# Antibody loops on the sheet of UPF0235 protein BJL95_14250

A phenylalanine sits at the end of a strand on UPF0235 protein BJL95_14250 from Methylomonas, just before a loop carrying a tyrosine and a histidine. The starting antibody Fv reached this aromatic residue with both its heavy chain and its light chain. All structures and binding effects described here were computed, and none was measured in an experiment.

Target sequence: MSFCAWDGDVLVLNVLGTPSAKRDVIGKPKGAQLKISVTATPEDGKATDHMVRFLAREFGVTIKDIQVVFGQYHINKQLRIRMPKRLPPVVEAELAASASR

Starting Fv: VH: EVQLVESGPALVKPTQTLTLTCSFSGFSLSSSDLIASWIRQPPGKALEWLALILYQNGKYYITYSSSLKTRLTISKDTSKSQVVLTMTNMDPVDTATYYCAREEEIKDTGSLIMDLWGRGTLVTVSS VL: QPVLTQPPSASGTPGQRVTISCSGSSSNFIINDISWYQQVPGTAPKLLIYGNNKRPSGVPDRFSGSKSATSASLAISGLQSEDEADYYCAAFLPGIPLHWVFGGGTKLTVL

Structure prediction before any mutation:
Amino acid sequence: MSFCAWDGDVLVLNVLGTPSAKRDVIGKPKGAQLKISVTATPEDGKATDHMVRFLAREFGVTIKDIQVVFGQYHINKQLRIRMPKRLPPVVEAELAASASR
Amino acid sequence: EVQLVESGPALVKPTQTLTLTCSFSGFSLSSSDLIASWIRQPPGKALEWLALILYQNGKYYITYSSSLKTRLTISKDTSKSQVVLTMTNMDPVDTATYYCAREEEIKDTGSLIMDLWGRGTLVTVSS
Amino acid sequence: QPVLTQPPSASGTPGQRVTISCSGSSSNFIINDISWYQQVPGTAPKLLIYGNNKRPSGVPDRFSGSKSATSASLAISGLQSEDEADYYCAAFLPGIPLHWVFGGGTKLTVL
Repeated sequence: MSFCAWDGDVLVLNVLGTPSAKRDVIGKPKGAQLKISVTATPEDGKATDHMVRFLAREFGVTIKDIQVVFGQYHINKQLRIRMPKRLPPVVEAELAASASR
Repeated sequence: EVQLVESGPALVKPTQTLTLTCSFSGFSLSSSDLIASWIRQPPGKALEWLALILYQNGKYYITYSSSLKTRLTISKDTSKSQVVLTMTNMDPVDTATYYCAREEEIKDTGSLIMDLWGRGTLVTVSS
Repeated sequence: QPVLTQPPSASGTPGQRVTISCSGSSSNFIINDISWYQQVPGTAPKLLIYGNNKRPSGVPDRFSGSKSATSASLAISGLQSEDEADYYCAAFLPGIPLHWVFGGGTKLTVL
């Protein structure tokens, strides 16, 4: 099971979040999830809001282009990213591997 | 107190389209986030999940059972506080009690639960 | 497709402890919580256990749940006649697309 896939022009990501980290990082896959660390604390969904801003920059979109489908208040999340202009290397590699299947 | 009530025809002929409504009372769909599903249960058989509609932060997410997705449409009618399921090309094997359920996201883990169910409505498909 | 497997039936006498299992593949259980639903004959299901082991308000503490890597269990202690019902485990799977899966259900008979 992959941590990401296309749904039309929308990239779908399953994420395992790590709040209160030393820096914002798109990490390695863990099973069917991509590990993503953020510096923000987890209180009141602040880590998720921070993660959305971080990912908007990394994927070359605005925060309005990212939907949190579930997981606003906890570490397990699914995100939908509309028409990303850039793909992080780990995402690009996973999509290439899935296309050969 | 929130309550859900399913309504629709008790009898449908094969090939017809079924439309079911789930009415919410004590809860405004226009001002609130919502996650809801439809589930069916053929007589004497197991529960089968059909469709989910999620409305959060002004955005929709809709998903269907993979085996039935070409026959199902779920939507929200905010003005009537209803969630609507349409199922095309009905067949006698689709005879079941149809339930709607409200879902909640668990803050601790992020999983979803069906914390409130309607009483169900029996739909019989026969010629 | 992921499958949650339950025994089709279980039984016990009043006062006994009964367990109902729910087995799945490790991919069903790694990142997901199991919930349990009770369906008294002729009625709608109701939430009995969520988050593997938590009870909603109004559910007696004689109902408890547990989970391991590949299985979950519902336990009913102090079995009562009103516990005679069908019991379903379920998981919300964060796949692409998102979906629910129910177990096949367990009919509990109180002897």

Positions were numbered sequentially along each chain, without an antibody numbering scheme. Each candidate was made from the best design so far, called the parent, and compared with it.

## The CDR3 loops and the face of the sheet

The first candidate combined heavy-chain T to R at position 109 with light-chain I to G at position 96. It was expected to reduce affinity greatly, and the starting design remained the parent. Heavy-chain T109 had made a backbone hydrogen bond to target N76, while light-chain I96 had rested against target C4, A5 and V12. The candidate could not be placed reliably on the target, so its contacts were unknown. Losing a hydrophobic side chain or adding a long charged one could have been responsible.

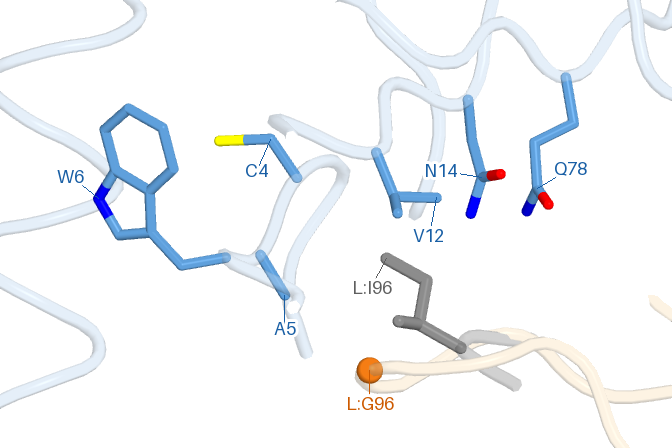
Light-chain I to G at position 96 near target C4, A5 and V12, with the old side chain in gray, the new residue in orange and target residues in blue. In every panel, a dashed line is a polar contact in that particular model; the description keeps to bonds found in a majority of the models.

Light-chain P to Q at position 94 was expected to enhance affinity and was carried forward. The CDR-L3 proline had touched target F70 and made backbone hydrogen bonds to target N14 and Q78. Glutamine kept the F70 contact, lay against N14, and hydrogen-bonded to target Q33 and the K77 backbone. Its reach into this polar patch may have outweighed the loss of the old bonds, of the heavy-chain T109 bond to target N76, and of light-chain F92 contact with F70.

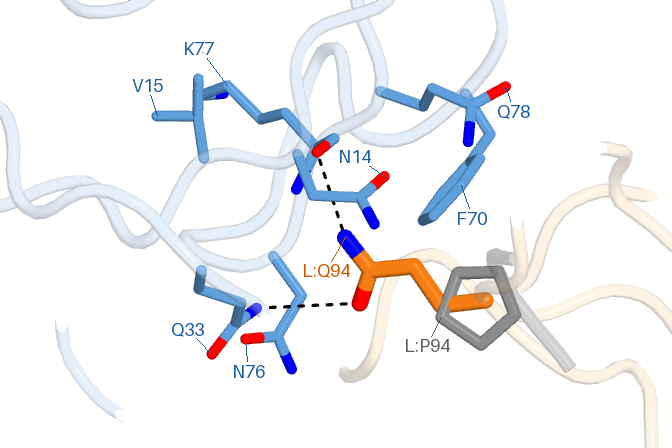
Light-chain P to Q at position 94, with target N14, Q33, F70 and K77.

## CDR-H2, the strand edge and the adjoining loop

Heavy-chain Q to I at position 56 was paired with heavy-chain Y to W at position 61. A large reduction in affinity was expected, and both were discarded. Heavy-chain Q56 had only grazed target V69, and isoleucine found no lasting contact. Tryptophan covered target V69 and R80 as tyrosine had. Although heavy-chain K107 gained a backbone bond to target H74, heavy-chain K59 lost its hold on target K64 and Q67, and heavy-chain Y60 lost its backbone bond to Q67. The pair appeared to loosen CDR-H2 from the strand.

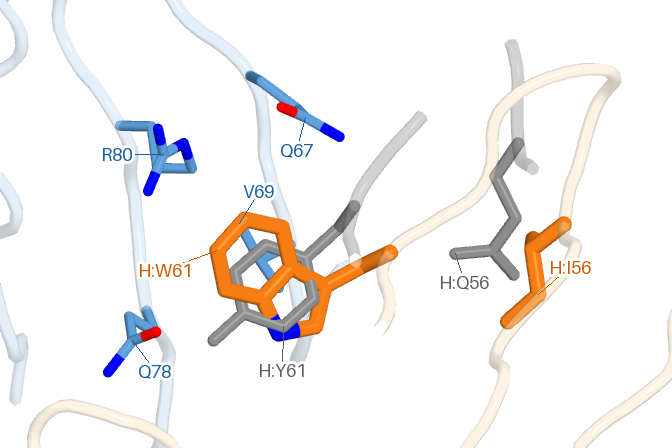
Heavy-chain Y to W at position 61 and Q to I at position 56, with target Q67, V69 and R80.

Heavy-chain T to R at position 109, together with light-chain I to F at position 31, was expected to reduce affinity, so the parent stood. In that parent, the heavy-chain T109 backbone bonded to target H74, which arginine merely brushed. Light-chain I31 had lightly touched target Q33 and N76, whereas phenylalanine had no consistent partner. Neither larger side chain made up for the contact it replaced.

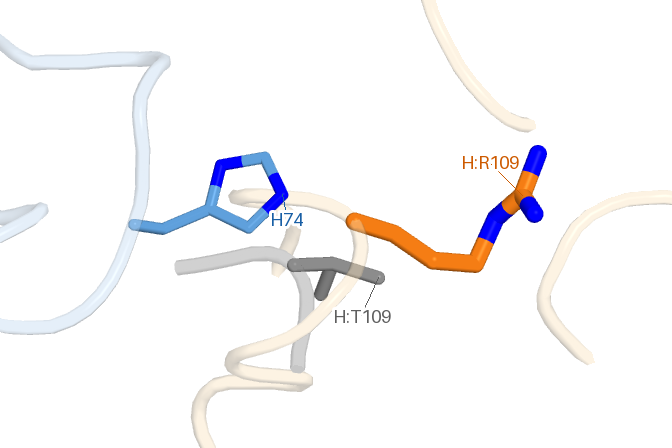
Heavy-chain T to R at position 109 beside target H74.

The next candidate carried heavy-chain K to N at position 59 and heavy-chain T to S at position 109. Expected affinity was essentially unchanged, and neither replacement was kept. Asparagine still lay against target Q67 but lacked the lysine's hydrogen bonds to the backbone of target K64 and I66. Serine exchanged the backbone bond to target H74 for a faint contact. Those bonds therefore seemed dispensable in this combination.

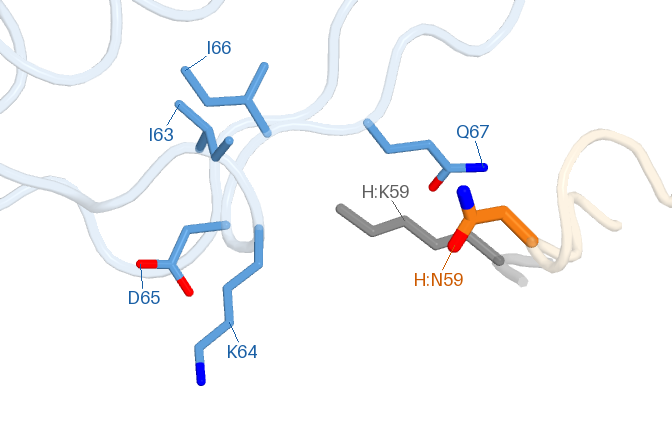
Heavy-chain K to N at position 59, with target K64, I66 and Q67.

Affinity was expected to fall with heavy-chain K to F at position 107, which was not retained. The CDR-H3 lysine had lain against target Y73. Phenylalanine lost that contact and made a backbone bond to target H74, while light-chain F92 took over from light-chain L98 against target F70. A flexible aliphatic chain may have fitted along the tyrosine more readily than a rigid ring.

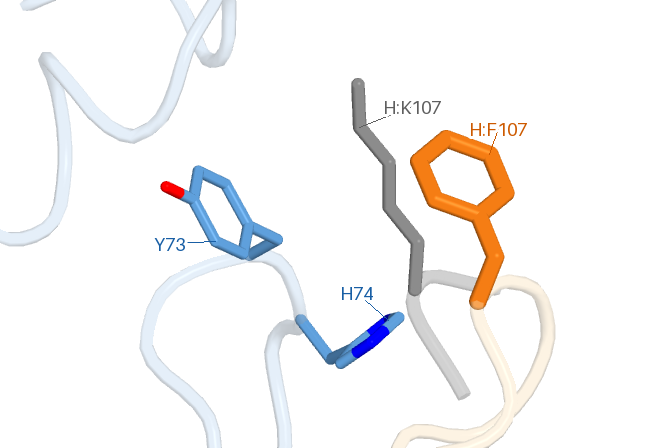
Heavy-chain K to F at position 107, with target Y73 and H74.

Heavy-chain G to L at position 110 was expected to reduce affinity, leaving the parent in place. Glycine had sat lightly against target F70, G71 and H74. Leucine met target Q33 and N76 instead, and the Fv shifted. New contacts formed with target Q72, H74 and D7, but heavy-chain K107 left target Y73, and heavy-chain T109 and light-chain Q94 lost their bonds to target H74 and Q33. The original arrangement probably had little room for this side chain.

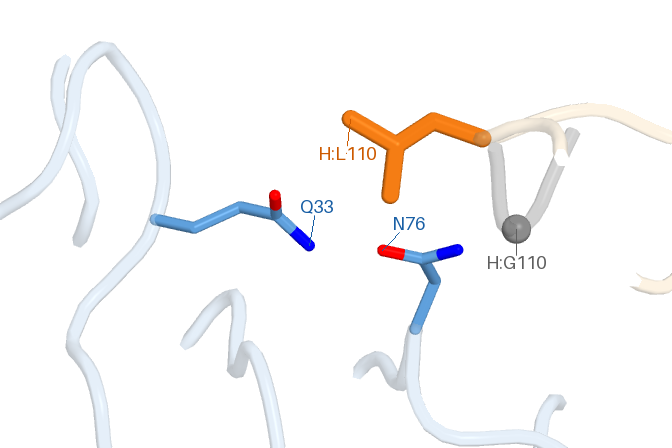
Heavy-chain G to L at position 110 near target Q33 and N76, with the old binder laid onto the new pose.

Two heavy-chain replacements, K to R at position 59 and K to R at position 107, were together expected to enhance affinity and entered the parent. Heavy-chain R59 preserved the bonds to the target K64 and I66 backbone and the contact with Q67, and additionally packed against K64. Heavy-chain R107 stayed on target Y73. Arginine's broad, flat end suits both backbone carbonyls and aromatic rings, but the two contributions could not be separated.

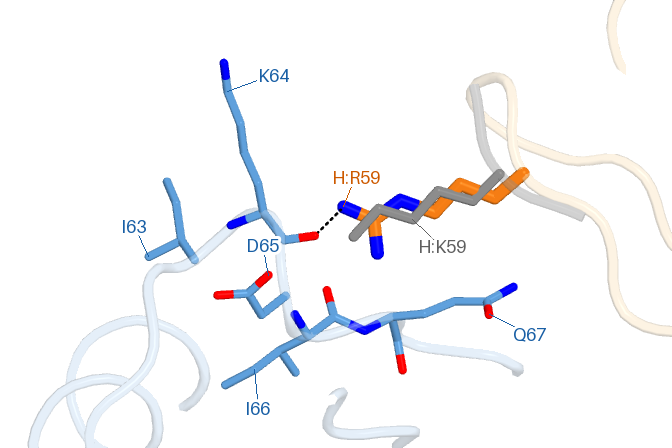
Heavy-chain K to R at position 59, with target K64, I66 and Q67.

## CDR-L1 and CDR-H2 around target V69 and F70

Light-chain D to G at position 33 was expected to enhance affinity and was adopted. Neither residue made a persistent target contact, but neighboring light-chain N32 now settled against target F70. The effect was presumably indirect: removing a charged side chain and freeing the backbone may have let CDR-L1 approach the ring.

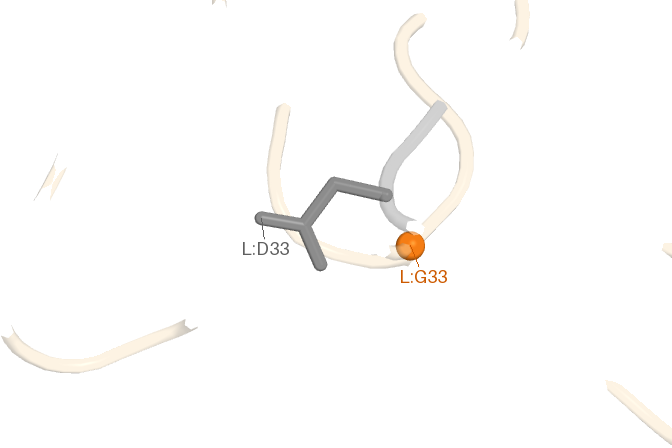
Light-chain D to G at position 33, with no target residue close enough to be drawn.

One candidate joined three heavy-chain replacements: L to F at position 54, Y to W at position 61 and I to M at position 106. The expectation was reduced affinity, and none was kept. Phenylalanine packed on target Q67 and V69, where leucine had only skimmed V69. Tryptophan added a hydrogen bond to Q67 while still covering V69 and R80, and position 106 remained without a steady partner.

Heavy-chain Q56 also gained bonds to the strand. However, heavy-chain Y60 lost its backbone bond to target Q67, heavy-chain R59 approached the like charge of target R82, and light-chain N32 and Q94 lost contacts with target F70 and Q33. The extra bulk may have gained local contacts at the expense of the overall fit.

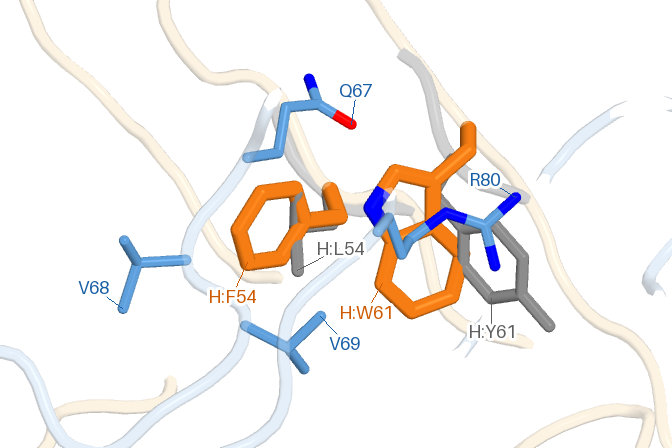
Heavy-chain Y to W at position 61 and L to F at position 54 near target Q67, V69 and R80, with the old binder laid onto the new pose.

## CDR-L3 and the surrounding loops

Heavy-chain T to S at position 109 with light-chain P to R at position 97 was expected to enhance affinity, and this candidate became the parent. Neither old residue had held a steady contact. Serine grazed target H74, while arginine formed a salt bridge with target D7 despite lying near the positive target R80. Light-chain I96 also reached D7 and heavy-chain L112 met target F70, though light-chain Q94 lost contacts with target N14, Q33 and F70. The salt bridge was a plausible contributor, but the arginine was never tested alone.

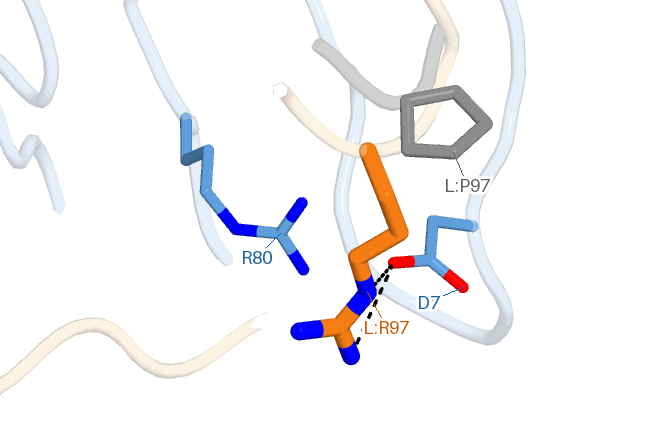
Light-chain P to R at position 97, with target D7 and R80.

Light-chain L to V at position 98 left expected affinity about the same and was set aside. Leucine had packed on target V69 and Q78, and valine packed on V69 and F70. Light-chain Q94 regained F70 but lost a hydrogen bond to target N14, and heavy-chain L112 left F70. Contacts seemed to be redistributed without net benefit.

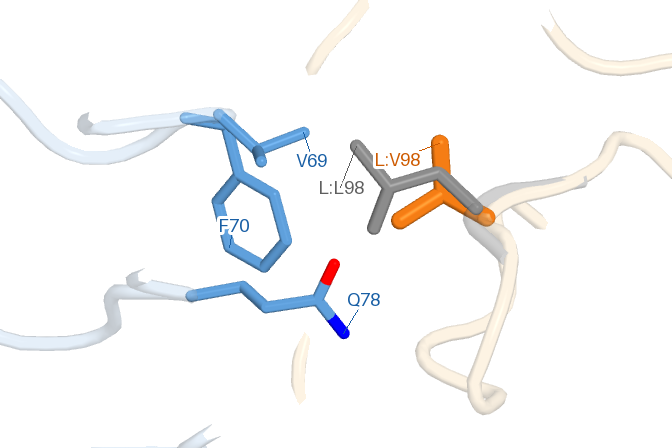
Light-chain L to V at position 98, with target V69, F70 and Q78.

Heavy-chain R to K at position 59 came with light-chain N to P at position 32 and light-chain Q to L at position 94. Enhanced affinity was expected, and all three were carried forward. Lysine kept the bonds to the target K64 and I66 backbone but no longer packed against K64. Proline lay on target F70 as asparagine had. Leucine gave up glutamine's side-chain bonds to target N14 and K77, retained the backbone bond to N14, and packed on F70, which heavy-chain L112 left. A less polar setting for the ring may have helped, although no single replacement could be credited.

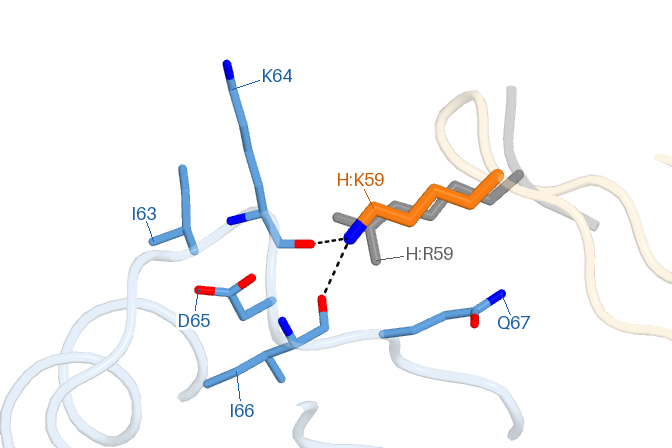
Heavy-chain R to K at position 59, with target K64, I66 and Q67.

No appreciable change in affinity was expected from heavy-chain R to L at position 107, so arginine stayed. Both residues packed on target Y73, and heavy-chain L54 gained contact with target V69. Taken with the lysine and phenylalanine results, this suggested that aliphatic contact with the tyrosine mattered more than positive charge.

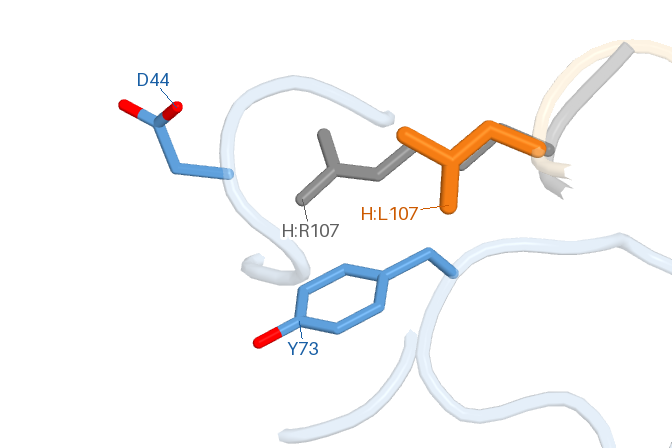
Heavy-chain R to L at position 107, with target D44 and Y73.

Light-chain I to V at position 96 was expected to leave affinity much as it was, and the parent was retained. The shorter side chain lost target A5 but kept the contact with target D7 and the backbone bond to target R80. Reaching A5 apparently added little.

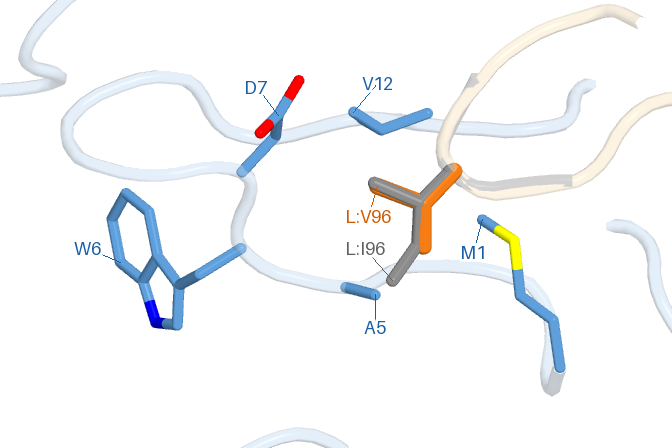
Light-chain I to V at position 96, with target A5, D7 and V12.

Heavy-chain K to V at position 59 plus light-chain L to S at position 94 was expected to reduce affinity sharply, and the pair was dropped. Valine made neither of the lysine's bonds to the target backbone and scarcely reached target Q67, to which heavy-chain Y60 also lost its bond. Serine still contacted target N14 and F70 and added a backbone bond to target Q78. Light-chain I31 and L98 replaced light-chain P32 against F70. Because asparagine had been tolerated at heavy-chain position 59, the lost lysine bonds alone seemed an insufficient explanation. The disturbed Y60 bond or reduced hydrophobic cover on F70 may have mattered.

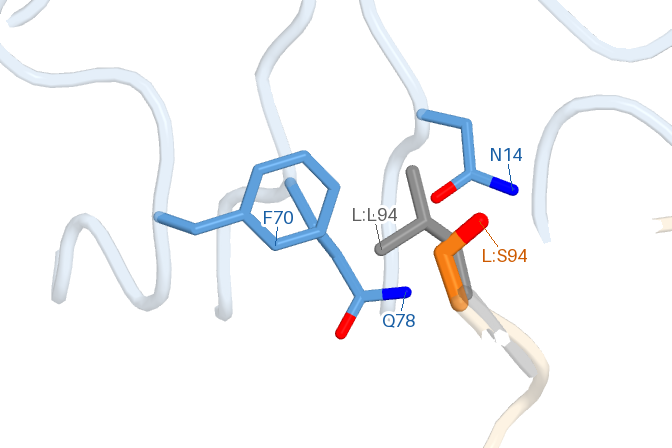
Light-chain L to S at position 94, with target N14, F70 and Q78.

With heavy-chain L to S at position 112, affinity was expected to decline, and leucine was kept. Both residues made only marginal contact with target F70. Elsewhere, light-chain I31 left target Q33 and light-chain L94 lost its backbone bond to target N14. Direct contacts did not explain the result, but the leucine may have supported the neighboring light-chain loops.

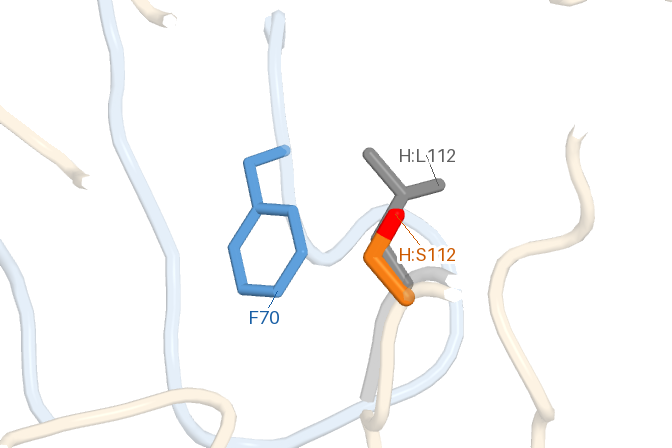
Heavy-chain L to S at position 112 beside target F70.

## The complex and the preferences of the site

The best design was the candidate that introduced light-chain P32 and L94. It also differed from the start at heavy-chain R107 and S109 and light-chain G33 and R97. Its interface was modelled confidently, and its expected affinity was greatly enhanced over the starting design.

Best design: VH: EVQLVESGPALVKPTQTLTLTCSFSGFSLSSSDLIASWIRQPPGKALEWLALILYQNGKYYITYSSSLKTRLTISKDTSKSQVVLTMTNMDPVDTATYYCAREEEIRDSGSLIMDLWGRGTLVTVSS VL: QPVLTQPPSASGTPGQRVTISCSGSSSNFIIPGISWYQQVPGTAPKLLIYGNNKRPSGVPDRFSGSKSATSASLAISGLQSEDEADYYCAAFLLGIRLHWVFGGGTKLTVL

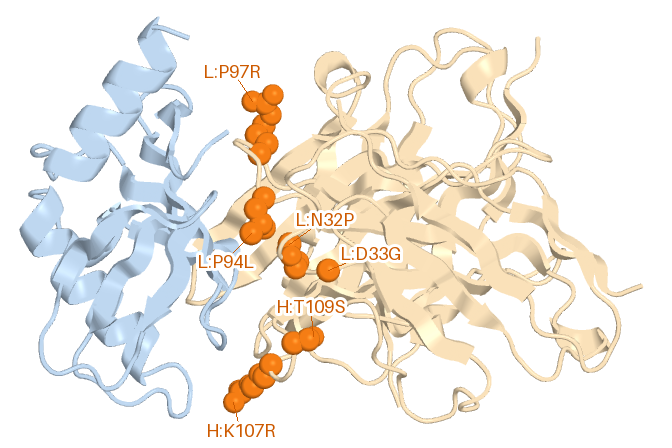
The whole final complex, with the target in pale blue, the binder in pale orange and side chains that differ from the start as orange spheres.

The predictions favored a largely nonpolar surround for target F70, supplied by light-chain P32, F92 and L94, with heavy-chain E105 packing alongside and bonding to the target G71 backbone. Flexible glycine was preferred to aspartate at light-chain position 33. CDR-L3 backbone bonds from positions 94, 95 and 96 held target N14, Q78 and R80, and either of the aliphatic residues tried served at light-chain positions 96 and 98. Light-chain R97 arrived with an expected gain, but its salt bridge was not among the final design's steady contacts.

Along the strand edge, the predictions favored lysine or arginine at heavy-chain position 59, with asparagine tolerated, and tyrosine at position 61 over target V69 and R80. Every candidate seen to lose the heavy-chain Y60 backbone bond to target Q67 was expected to bind more weakly. At the target loop, heavy-chain N57 bonded to Q72, and Y73 was best met by lysine, arginine or leucine at heavy-chain position 107.

The predictions disfavored phenylalanine at heavy-chain position 107, leucine in place of heavy-chain G110, and serine in place of heavy-chain L112. Heavy-chain V59, W61 and R109 and light-chain F31, S94 and G96 also warranted caution, although each appeared only alongside other replacements.